# Reviewing a minibinder against a bacterial nucleic acid-binding protein

The target is a bacterial nucleic acid-binding protein, or possibly one domain of it.

Target sequence: MRIEHVVVNASPLICLFASGLSDLLPALFTEIIVPDSVCKEITDKGKIDAASRTLFSNKRIKQINNVIIHPTVASWDLGRGESAVLSYALQNPKFWAVVDDREARRCAISLGCYYTGTVGIILLAKRRGVISSVRESLEKLQNAGLWLSDSFIENVCRKANEG

Starting binder, 86 residues: SEEKEIEALALAGMLALADANGLPTGEKNSDEKVKEAERLIKDFARVLKEKGGKMAEKVLEEIKEKLKDNFEQMVVYDMLEKAVKQ

Modelled complex:
């Protein structure tokens, strides 16, 4: 199975940009959607930082307006970006939601939405030969401030046939 | 149903285990996160022991099939499975 379409929340975008791994998105996916509420979160937090500039200049990342929030997603009382991401994925089932918050993931599971996160993107990149080392990519995430347990890192590397 | 209970406990355990290990937020674990993961793993292990056999195997295989393309979640599933065997 090939994941080709993603709708991405702010936190995974910020993580990928901060770690220098944002080029994985266009390398992996044919369609990358970012709702305008997510774009606003990124610009509000960084005002005009590297992530904001890169997001707006990347032709492969499509910003969309006016995502209709599905009533069931609204009942979860998530953030505005997460609500838009999950509503889009629910209404467009070929799309995978890229989300990081535990409640957003619980919502995705409850509604039957496909979802993944930043580490999932790294694993997919290794599986498709876009990167040669999962461990190197995980180190970039850690250097950008993302904590992962030693146990989890070893299990991820094992699953990727690196250890 | 019993199948739904097993599925719900497995998914809850996976979410708590992922959280305790930094997924996807990258936040360092806390005692609360670790204790919740341990509690849910114990609950899942208890239900598997009580409801074991072919029904439990069927539910777990269905979960694996749903997750097979989500490599991140398959790592977490493998960690859960290992933890309940202890």
């Amino acid at each position: 199975m090939r994941i080709e379409h993603v709708v991405v929340n702010a936190s995974p975008l910020i993580c990928l940009f901060a770690s220098g791994l944002s080029d994985l998105l266009p390398a992996l996916f044919t369609e990358i959607i970012v709702p305008d509420s997510v774009c606003k979160e990124i610009t509000d937090k960084g005002k005009i930082d590297a992530a904001s500039r890169t997001l707006f200049s990347n032709k492969r990342i499509k910003q969309i307006n006016n995502v209709i929030i599905h009533p069931t997603v609204a009942s979860w009382d998530l953030g505005r970006g997460e609500s838009a991401v999950l509503s889009y994925a629910l209404q467009n089932p070929k799309f995978w939601a890229v989300v990081d918050d535990r409640e957003a993931r619980r919502c995705a599971i409850s509604l039957g939405c496909y979802y993944t996160g930043t580490v999932g993107i790294i694993l997919l990149a290794k599986r498709r030969g876009v990167i040669s080392s999962v461990r190197e990519s995980l180190e970039k995430l850690q250097n950008a401030g993302l904590w992962l347990s030693d146990s989890f890192i070893e299990n991820v590397c094992r699953k990727a046939n690196e250890g | 149903s019993e199948e739904k209970e097993i599925e719900a406990l497995a998914l809850a355990g996976m979410l708590a285990l992922a959280d305790a290990n930094g997924l996807p937020t990258g936040e360092k674990n806390s005692d609360e996160k670790v204790k919740e993961a341990e509690r849910l793993i114990k609950d899942f292990a208890r239900v598997l022991k009580e409801k074991g056999g072919k029904m439990a195997e069927k539910v777990l295989e269905e979960i694996k099939e749903k997750l097979k393309d989500n490599f991140e979640q398959m790592v977490v599933y493998d960690m859960l499975e290992k933890a309940v065997k202890q």

The target's site has a basic helical face carrying Arg102, Arg105 and Arg106, with Ile109 alongside and the acidic Asp100 nearby. Val119, Leu123, Leu124 and Phe152 provide hydrophobic surface, bordered by loops around Tyr115 and Trp147. The starting binder covers this site mainly with helix 1, the loop after it, and helix 4.

All structures and binding changes here are computed predictions, not measurements. Each mutant is built on and compared with the best design so far, called the template.

## 1. P24Y

P24Y, in helix 1, has a positive predicted effect on binding. The binder's Pro24 only grazes the target's Asp100 and Asp101, whereas Tyr24 packs against Asp100, Arg102 and Arg105. An aromatic ring can lie along arginine side chains, so the gain plausibly comes from covering surface that proline cannot reach. This mutant becomes the template.

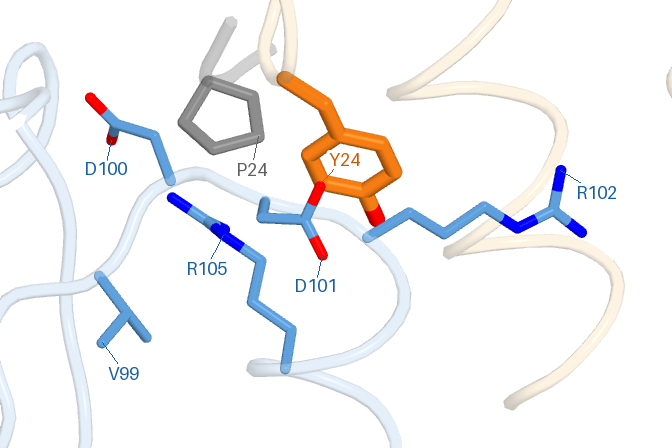
P24Y near the target's Asp100, Arg102 and Arg105, with the old side chain in gray, the new one in orange and target residues in blue. Dashes in these pictures mark polar contacts in a single prediction; the text counts only contacts that most of the models share.

## 2. E36R and M79G

Together, E36R and M79G have a strongly negative predicted effect. In the template, Glu36 of helix 2 forms a salt bridge with the target's Arg102, and Met79 of helix 4 packs on the target's Phe152 and Asn155. The mutant cannot be placed reliably, so its contacts are unknown. Reversing a charge beside an arginine could hurt, as could replacing a packed helical side chain with glycine. Neither change is kept.

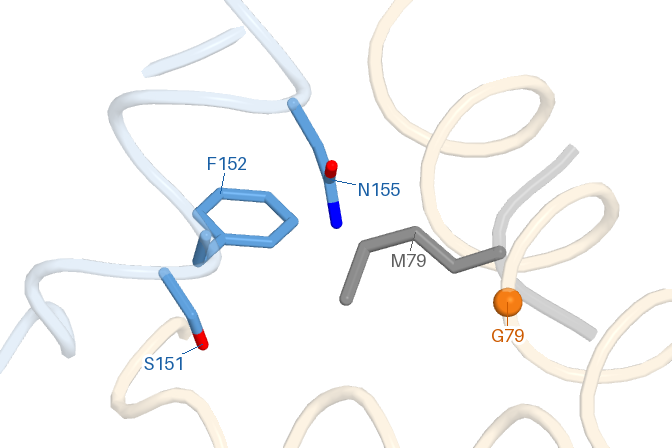
M79G with the target's Ser151, Phe152 and Asn155.

## 3. L11E

L11E leaves predicted binding about the same. Leu11 in helix 1 only brushes the target's Ile109, and Glu11 finds no consistent partner. The binder shifts: its Asn21 trades contacts with the target's Ser149 for a hydrogen bond to Arg105, its Asp19 pairs with the target's Arg106, and its Tyr24 reaches the target's Phe152. These exchanges may roughly cancel, and the template stays.

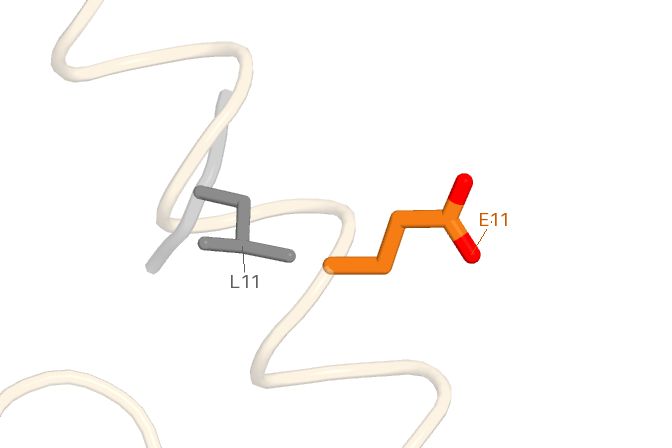
L11E, with the old binder laid onto the new pose and no target residue close enough to draw.

## 4. L23F and M74W

The predicted effect of L23F with M74W is strongly negative. Leu23 in helix 1 sits against the target's Val119 and Phe152, while Met74 in helix 4 hardly reaches the target's Lys159. No trustworthy pose emerges for the mutant. Both changes add bulk, which the surrounding packing may not accommodate, but this pair alone cannot show which matters more. Both are dropped.

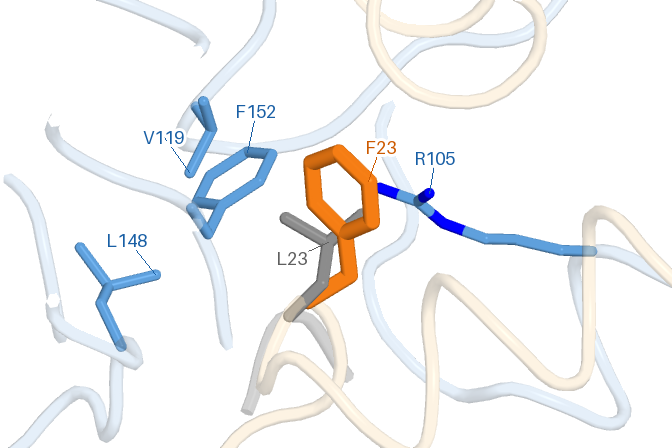
L23F among the target's Arg105, Val119, Leu148 and Phe152.

## 5. M74W

On its own, M74W has a negative predicted effect and is not kept. Tryptophan makes no more of the target's Lys159 than methionine does. Elsewhere, the binder's Leu23 and Phe71 lose packing on the target's Val119 and Leu124, respectively, and the binder's Gly26 loses its backbone hydrogen bond to the target's Trp147. The large ring seems to disturb the fit indirectly. Since the previous mutant fares worse still, L23F probably adds a cost of its own, at least alongside M74W.

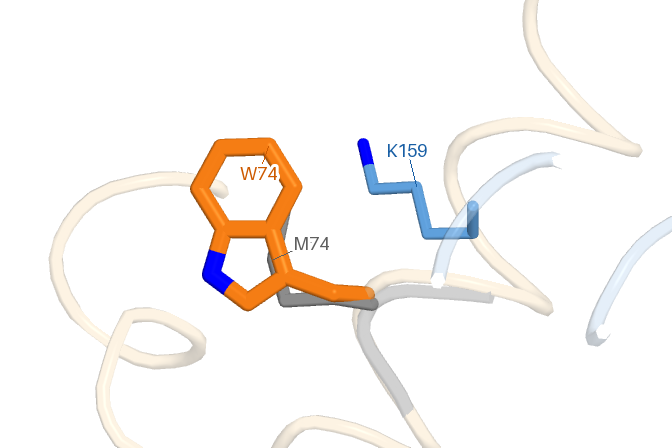
M74W beside the target's Lys159.

## 6. G22N

For G22N, the predicted effect is strongly positive. Gly22 in helix 1 has only glancing contact with the target's Trp147 and Leu148. In the mutant the pose shifts, and Asn22 hydrogen-bonds to the backbone of the target's Asp100 and packs on Arg102.

The binder's Leu11 and Met14 now pack on the target's Ile109, and its Asp19 adds a salt bridge to the target's Arg106. Asp19 gives up packing on Arg102, and the binder's Asn21 loses its hydrogen bonds to the target's Ser149. The benefit may therefore come from reseating helix 1 as much as from the new side chain's own contacts. G22N joins P24Y in the template.

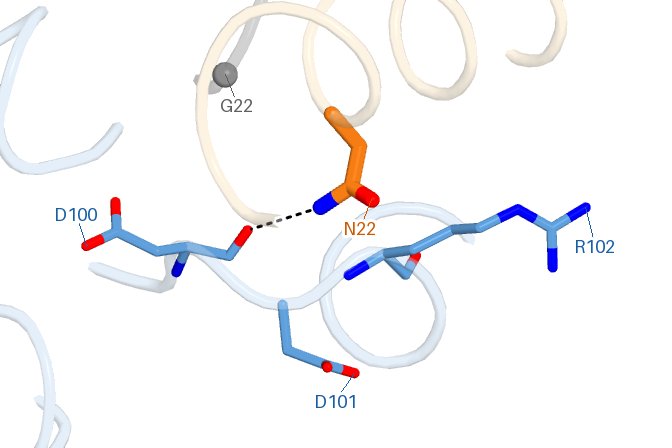
G22N near the target's Asp100, Asp101 and Arg102, with the old binder laid onto the new pose.

## 7. E27M and E72Q

Combining E27M and E72Q gives a negative predicted effect. In the loop after helix 1, Glu27 skims the target's Trp147, whereas Met27 packs on Gly145 and Leu146. In helix 4, Gln72 keeps the contacts of Glu72 with the target's Val119 and Gly120 and removes a close like-charge approach to Asp100, but the salt bridge to Arg105 becomes a neutral hydrogen bond. The binder's Tyr24 also loses a backbone hydrogen bond to the target's Ser149. The salt bridge may be worth more than the repulsion costs, though E27M could also be responsible. The template is unchanged.

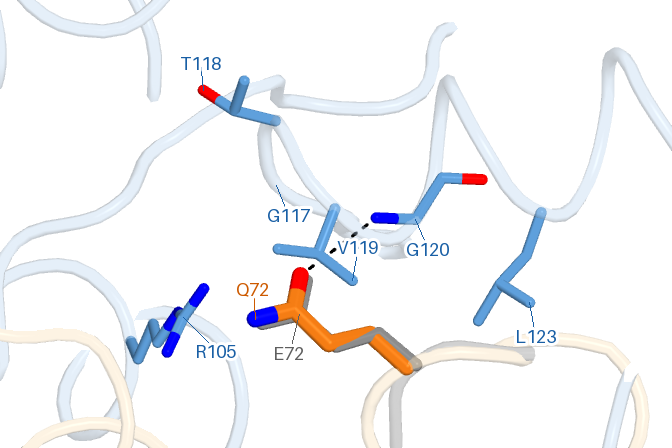
E72Q with the target's Arg105, Gly117, Val119 and Gly120.

## 8. Y24E

Y24E is rejected, with a strongly negative predicted effect. In the current template, Tyr24 packs on the target's Phe152 and makes a backbone hydrogen bond with Ser149. Glu24 keeps neither and ends up near the target's Asp101, a like charge. The pose shifts, and helix 1 loses the packing of Leu11 and Met14 on the target's Ile109, along with the Asp19 salt bridge to the target's Arg106. Taken with the proline result, this suggests that position 24 benefits from a large aromatic surface.

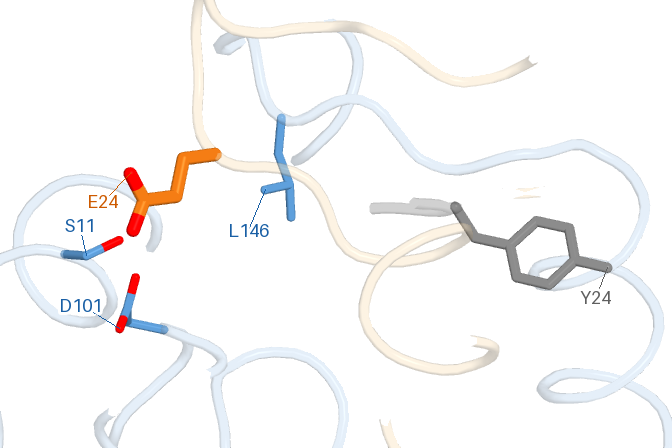
Y24E near the target's Ser11, Asp101 and Leu146, with the old binder laid onto the new pose.

## 9. N21Y and Q73H

N21Y paired with Q73H produces a negative predicted effect. In helix 1, Tyr21 retains the packing of Asn21 on the target's Phe152 and adds Arg105. In helix 4, His73 still packs on the target's Tyr115, as Gln73 does, and hydrogen-bonds to both Tyr115 and Arg105. These added contacts do not explain the decline, and neither change is adopted.

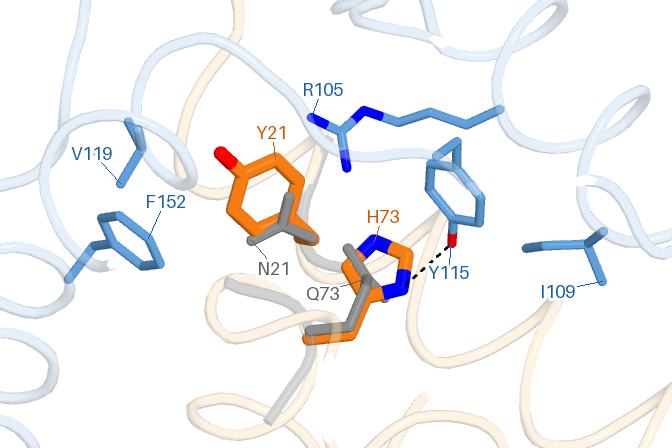
Q73H and N21Y around the target's Arg105, Tyr115 and Phe152.

## 10. V34H and D69I

With V34H and D69I, the predicted effect is strongly negative. Val34 in helix 2 lightly touches the target's Ser149 and Ser151, and His34 has no lasting contact. In the loop before helix 4, Ile69 keeps the packing of Asp69 on the target's Met1 and Trp96 and adds Ile3. Such small differences do not account for the loss. An effect on the binder's own fold is possible, and both changes are discarded.

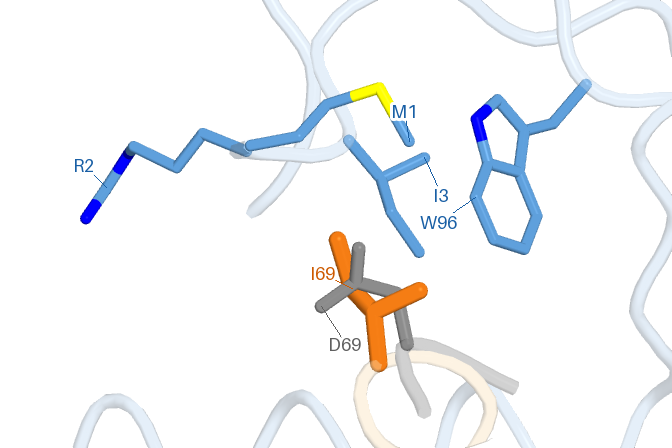
D69I beside the target's Met1, Ile3 and Trp96.

## 11. L15F and N22S

L15F with N22S has an essentially neutral predicted effect, so the template stands. Phe15 in helix 1 packs on the target's Arg106 and Ile109, just as leucine does. Ser22 stays against the target's Arg102 but lacks the hydrogen bond from Asn22 to the Asp100 backbone. Meanwhile, the binder's Asn21 gains a hydrogen bond to the target's Arg105. The Asp100 bond appears dispensable, although other gains could be masking its loss.

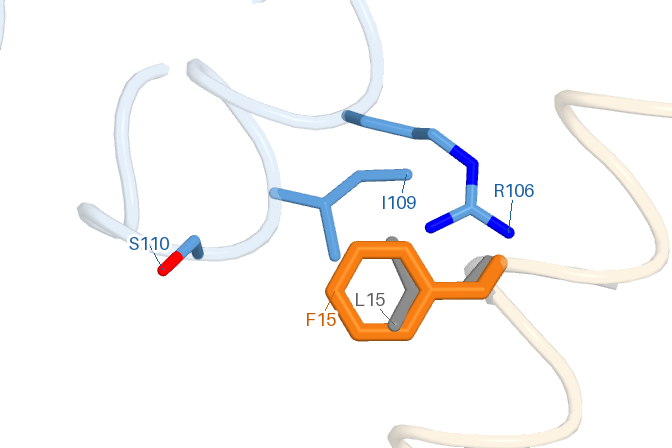
L15F against the target's Arg106, Ile109 and Ser110.

## 12. N22P

The predicted effect of N22P is negative, and Asn22 stays. Proline leaves the target's Asp100 and Arg102 and packs on Phe152 instead. The binder's Tyr24 moves from the target's Phe152 and Ser149 to Arg102, and the binder's Leu11 comes off the target's Ile109. Proline restricts the backbone and has no amide hydrogen, so it probably disrupts the local shape that asparagine and serine both allow.

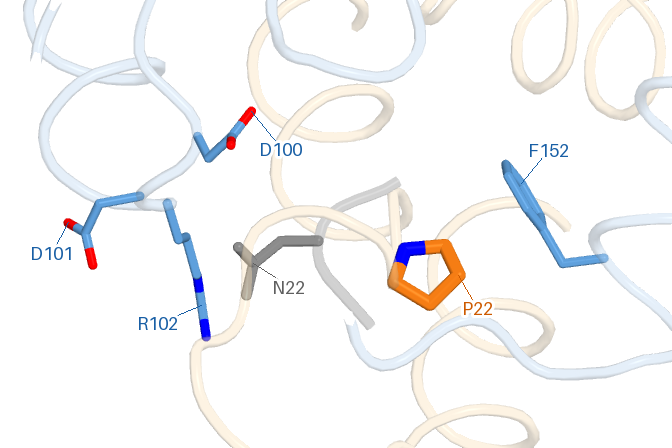
N22P with the target's Asp100, Arg102 and Phe152.

## 13. D19E and D69G

D19E and D69G jointly have a negative predicted effect. Asp19 in helix 1 forms salt bridges with the target's Arg102 and Arg106, but the longer Glu19 pairs only with Arg102. Gly69 gives up the loop's packing on the target's Met1 and Trp96, leaving faint contact with Ile3 and Trp96. The binder's Asn22 also loses its bond to the target's Asp100. Aspartate's shorter reach may suit the arginine pair better, but either change could cause the decline, and neither is kept.

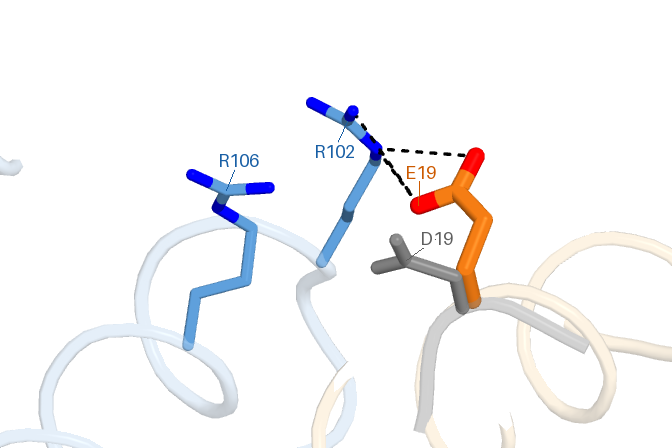
D19E with the target's Arg102 and Arg106.

## 14. N21G and N70H

A strongly negative predicted effect follows from N21G with N70H. Gly21 loses the packing of Asn21 on the target's Phe152. In the loop before helix 4, His70 preserves the hydrogen bond from Asn70 to the target's Tyr115 backbone and adds packing on Trp96 and Tyr115. Glycine is the likelier culprit, since it removes a contact and tends to loosen helices, but it is not tested alone. The template remains.

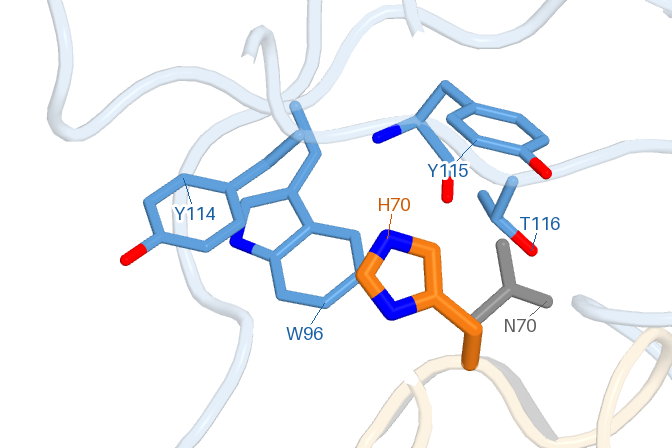
N70H near the target's Trp96, Tyr114 and Tyr115.

## 15. M14Y

M14Y yields a negative predicted effect and is set aside. Tyr14 in helix 1 keeps methionine's packing on the target's Ile109 and extends to Tyr115. The binder's Gln73 gains a hydrogen bond to that tyrosine, but the binder's Leu11 loses contact with Ile109. A flexible methionine may fit this shared patch better than a rigid ring.

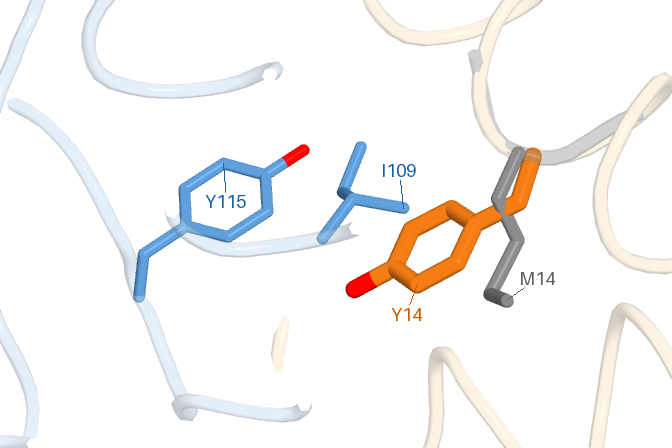
M14Y against the target's Ile109 and Tyr115.

## 16. N21L and N22D

N21L together with N22D has a positive predicted effect. Leu21 packs on the target's Arg105 as well as Phe152, where Asn21 packs only on the latter. Asp22 stays against the target's Arg102 without the hydrogen bond to Asp100. The binder's Ala18 and Asn29 gain packing on the target's Arg105 and Leu148, respectively, and its Glu72 gains a hydrogen bond to the target's Gly117 backbone.

Leucine favors helices and suits the nonpolar surfaces of phenylalanine and the arginine stem. Aspartate may complement the basic face, although it forms no salt bridge here. The credit cannot be divided, and both changes enter the template.

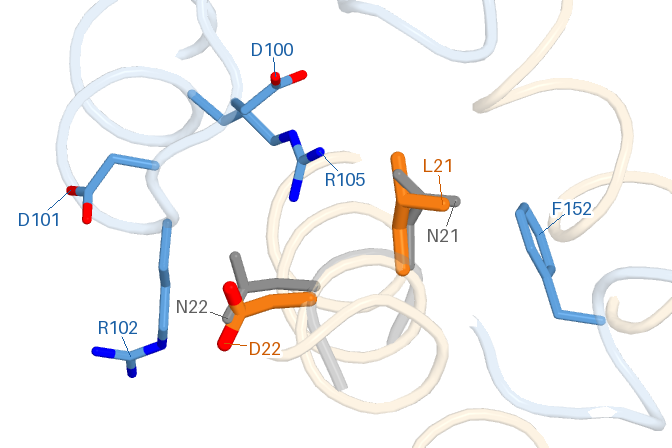
N22D and N21L with the target's Asp100, Arg102, Arg105 and Phe152.

## 17. L15Q

L15Q makes little difference to predicted binding and is not carried forward. Gln15 retains leucine's packing on the target's Arg106 and Ile109 and adds a hydrogen bond to the Arg106 backbone, while the binder's Asn29 loses packing on the target's Leu148. Leucine, phenylalanine and glutamine all make the same packing contacts, which suggests a tolerant position.

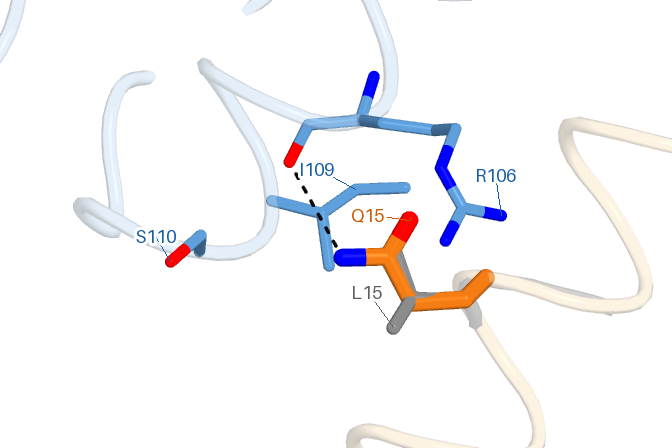
L15Q beside the target's Arg106, Ile109 and Ser110.

## The final design

The best design is mutant 16, which differs from the start by N21L, G22D and P24Y. Its predicted binding is far better than the starting binder's, and its interface is modelled with confidence.

Final sequence: SEEKEIEALALAGMLALADALDLYTGEKNSDEKVKEAERLIKDFARVLKEKGGKMAEKVLEEIKEKLKDNFEQMVVYDMLEKAVKQ

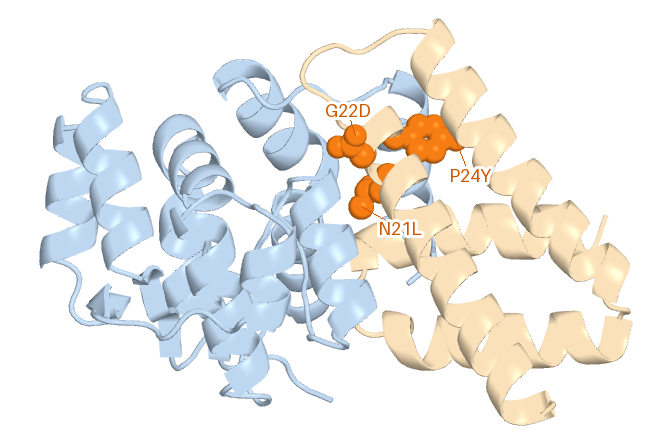
The final complex, with the target in pale blue, the binder in pale orange and the side chains that differ from the start as orange spheres.

## What the predictions favor

All the retained changes lie near the end of the binder's helix 1. There, the predictions favor tyrosine at 24, against the target's Phe152, and a small polar or acidic residue at 22, against the target's Arg102. Leucine at 21, spanning the target's Arg105 and Phe152, does best in combination with Asp22. Farther along the face, the binder's Met14 and Leu15 cover the target's Ile109, with more apparent freedom at 15.

The target's basic residues are met by well-placed binder acids: Asp19 for Arg102 and Arg106, Glu72 for Arg105, and Asp78 for Lys159. The evidence for keeping Asp19 and Glu72 comes from paired changes, and Asp78 is untested. In helix 4, Phe71 covers the target's Leu123, Leu124 and Arg127, while Val75 sits against the target's Phe152 and Val156. Both are nonpolar contacts present from the start, though neither is varied.

The predictions disfavor glutamate at binder position 24, proline at 22, tyrosine at 14 and tryptophan at 74. Less certainly, they argue against phenylalanine at 23 and glycine in place of packed side chains. Extra contacts alone do not reliably improve predicted binding; the favored side chains seem to be those that help helix 1 sit along the arginines while helix 4 keeps its packing.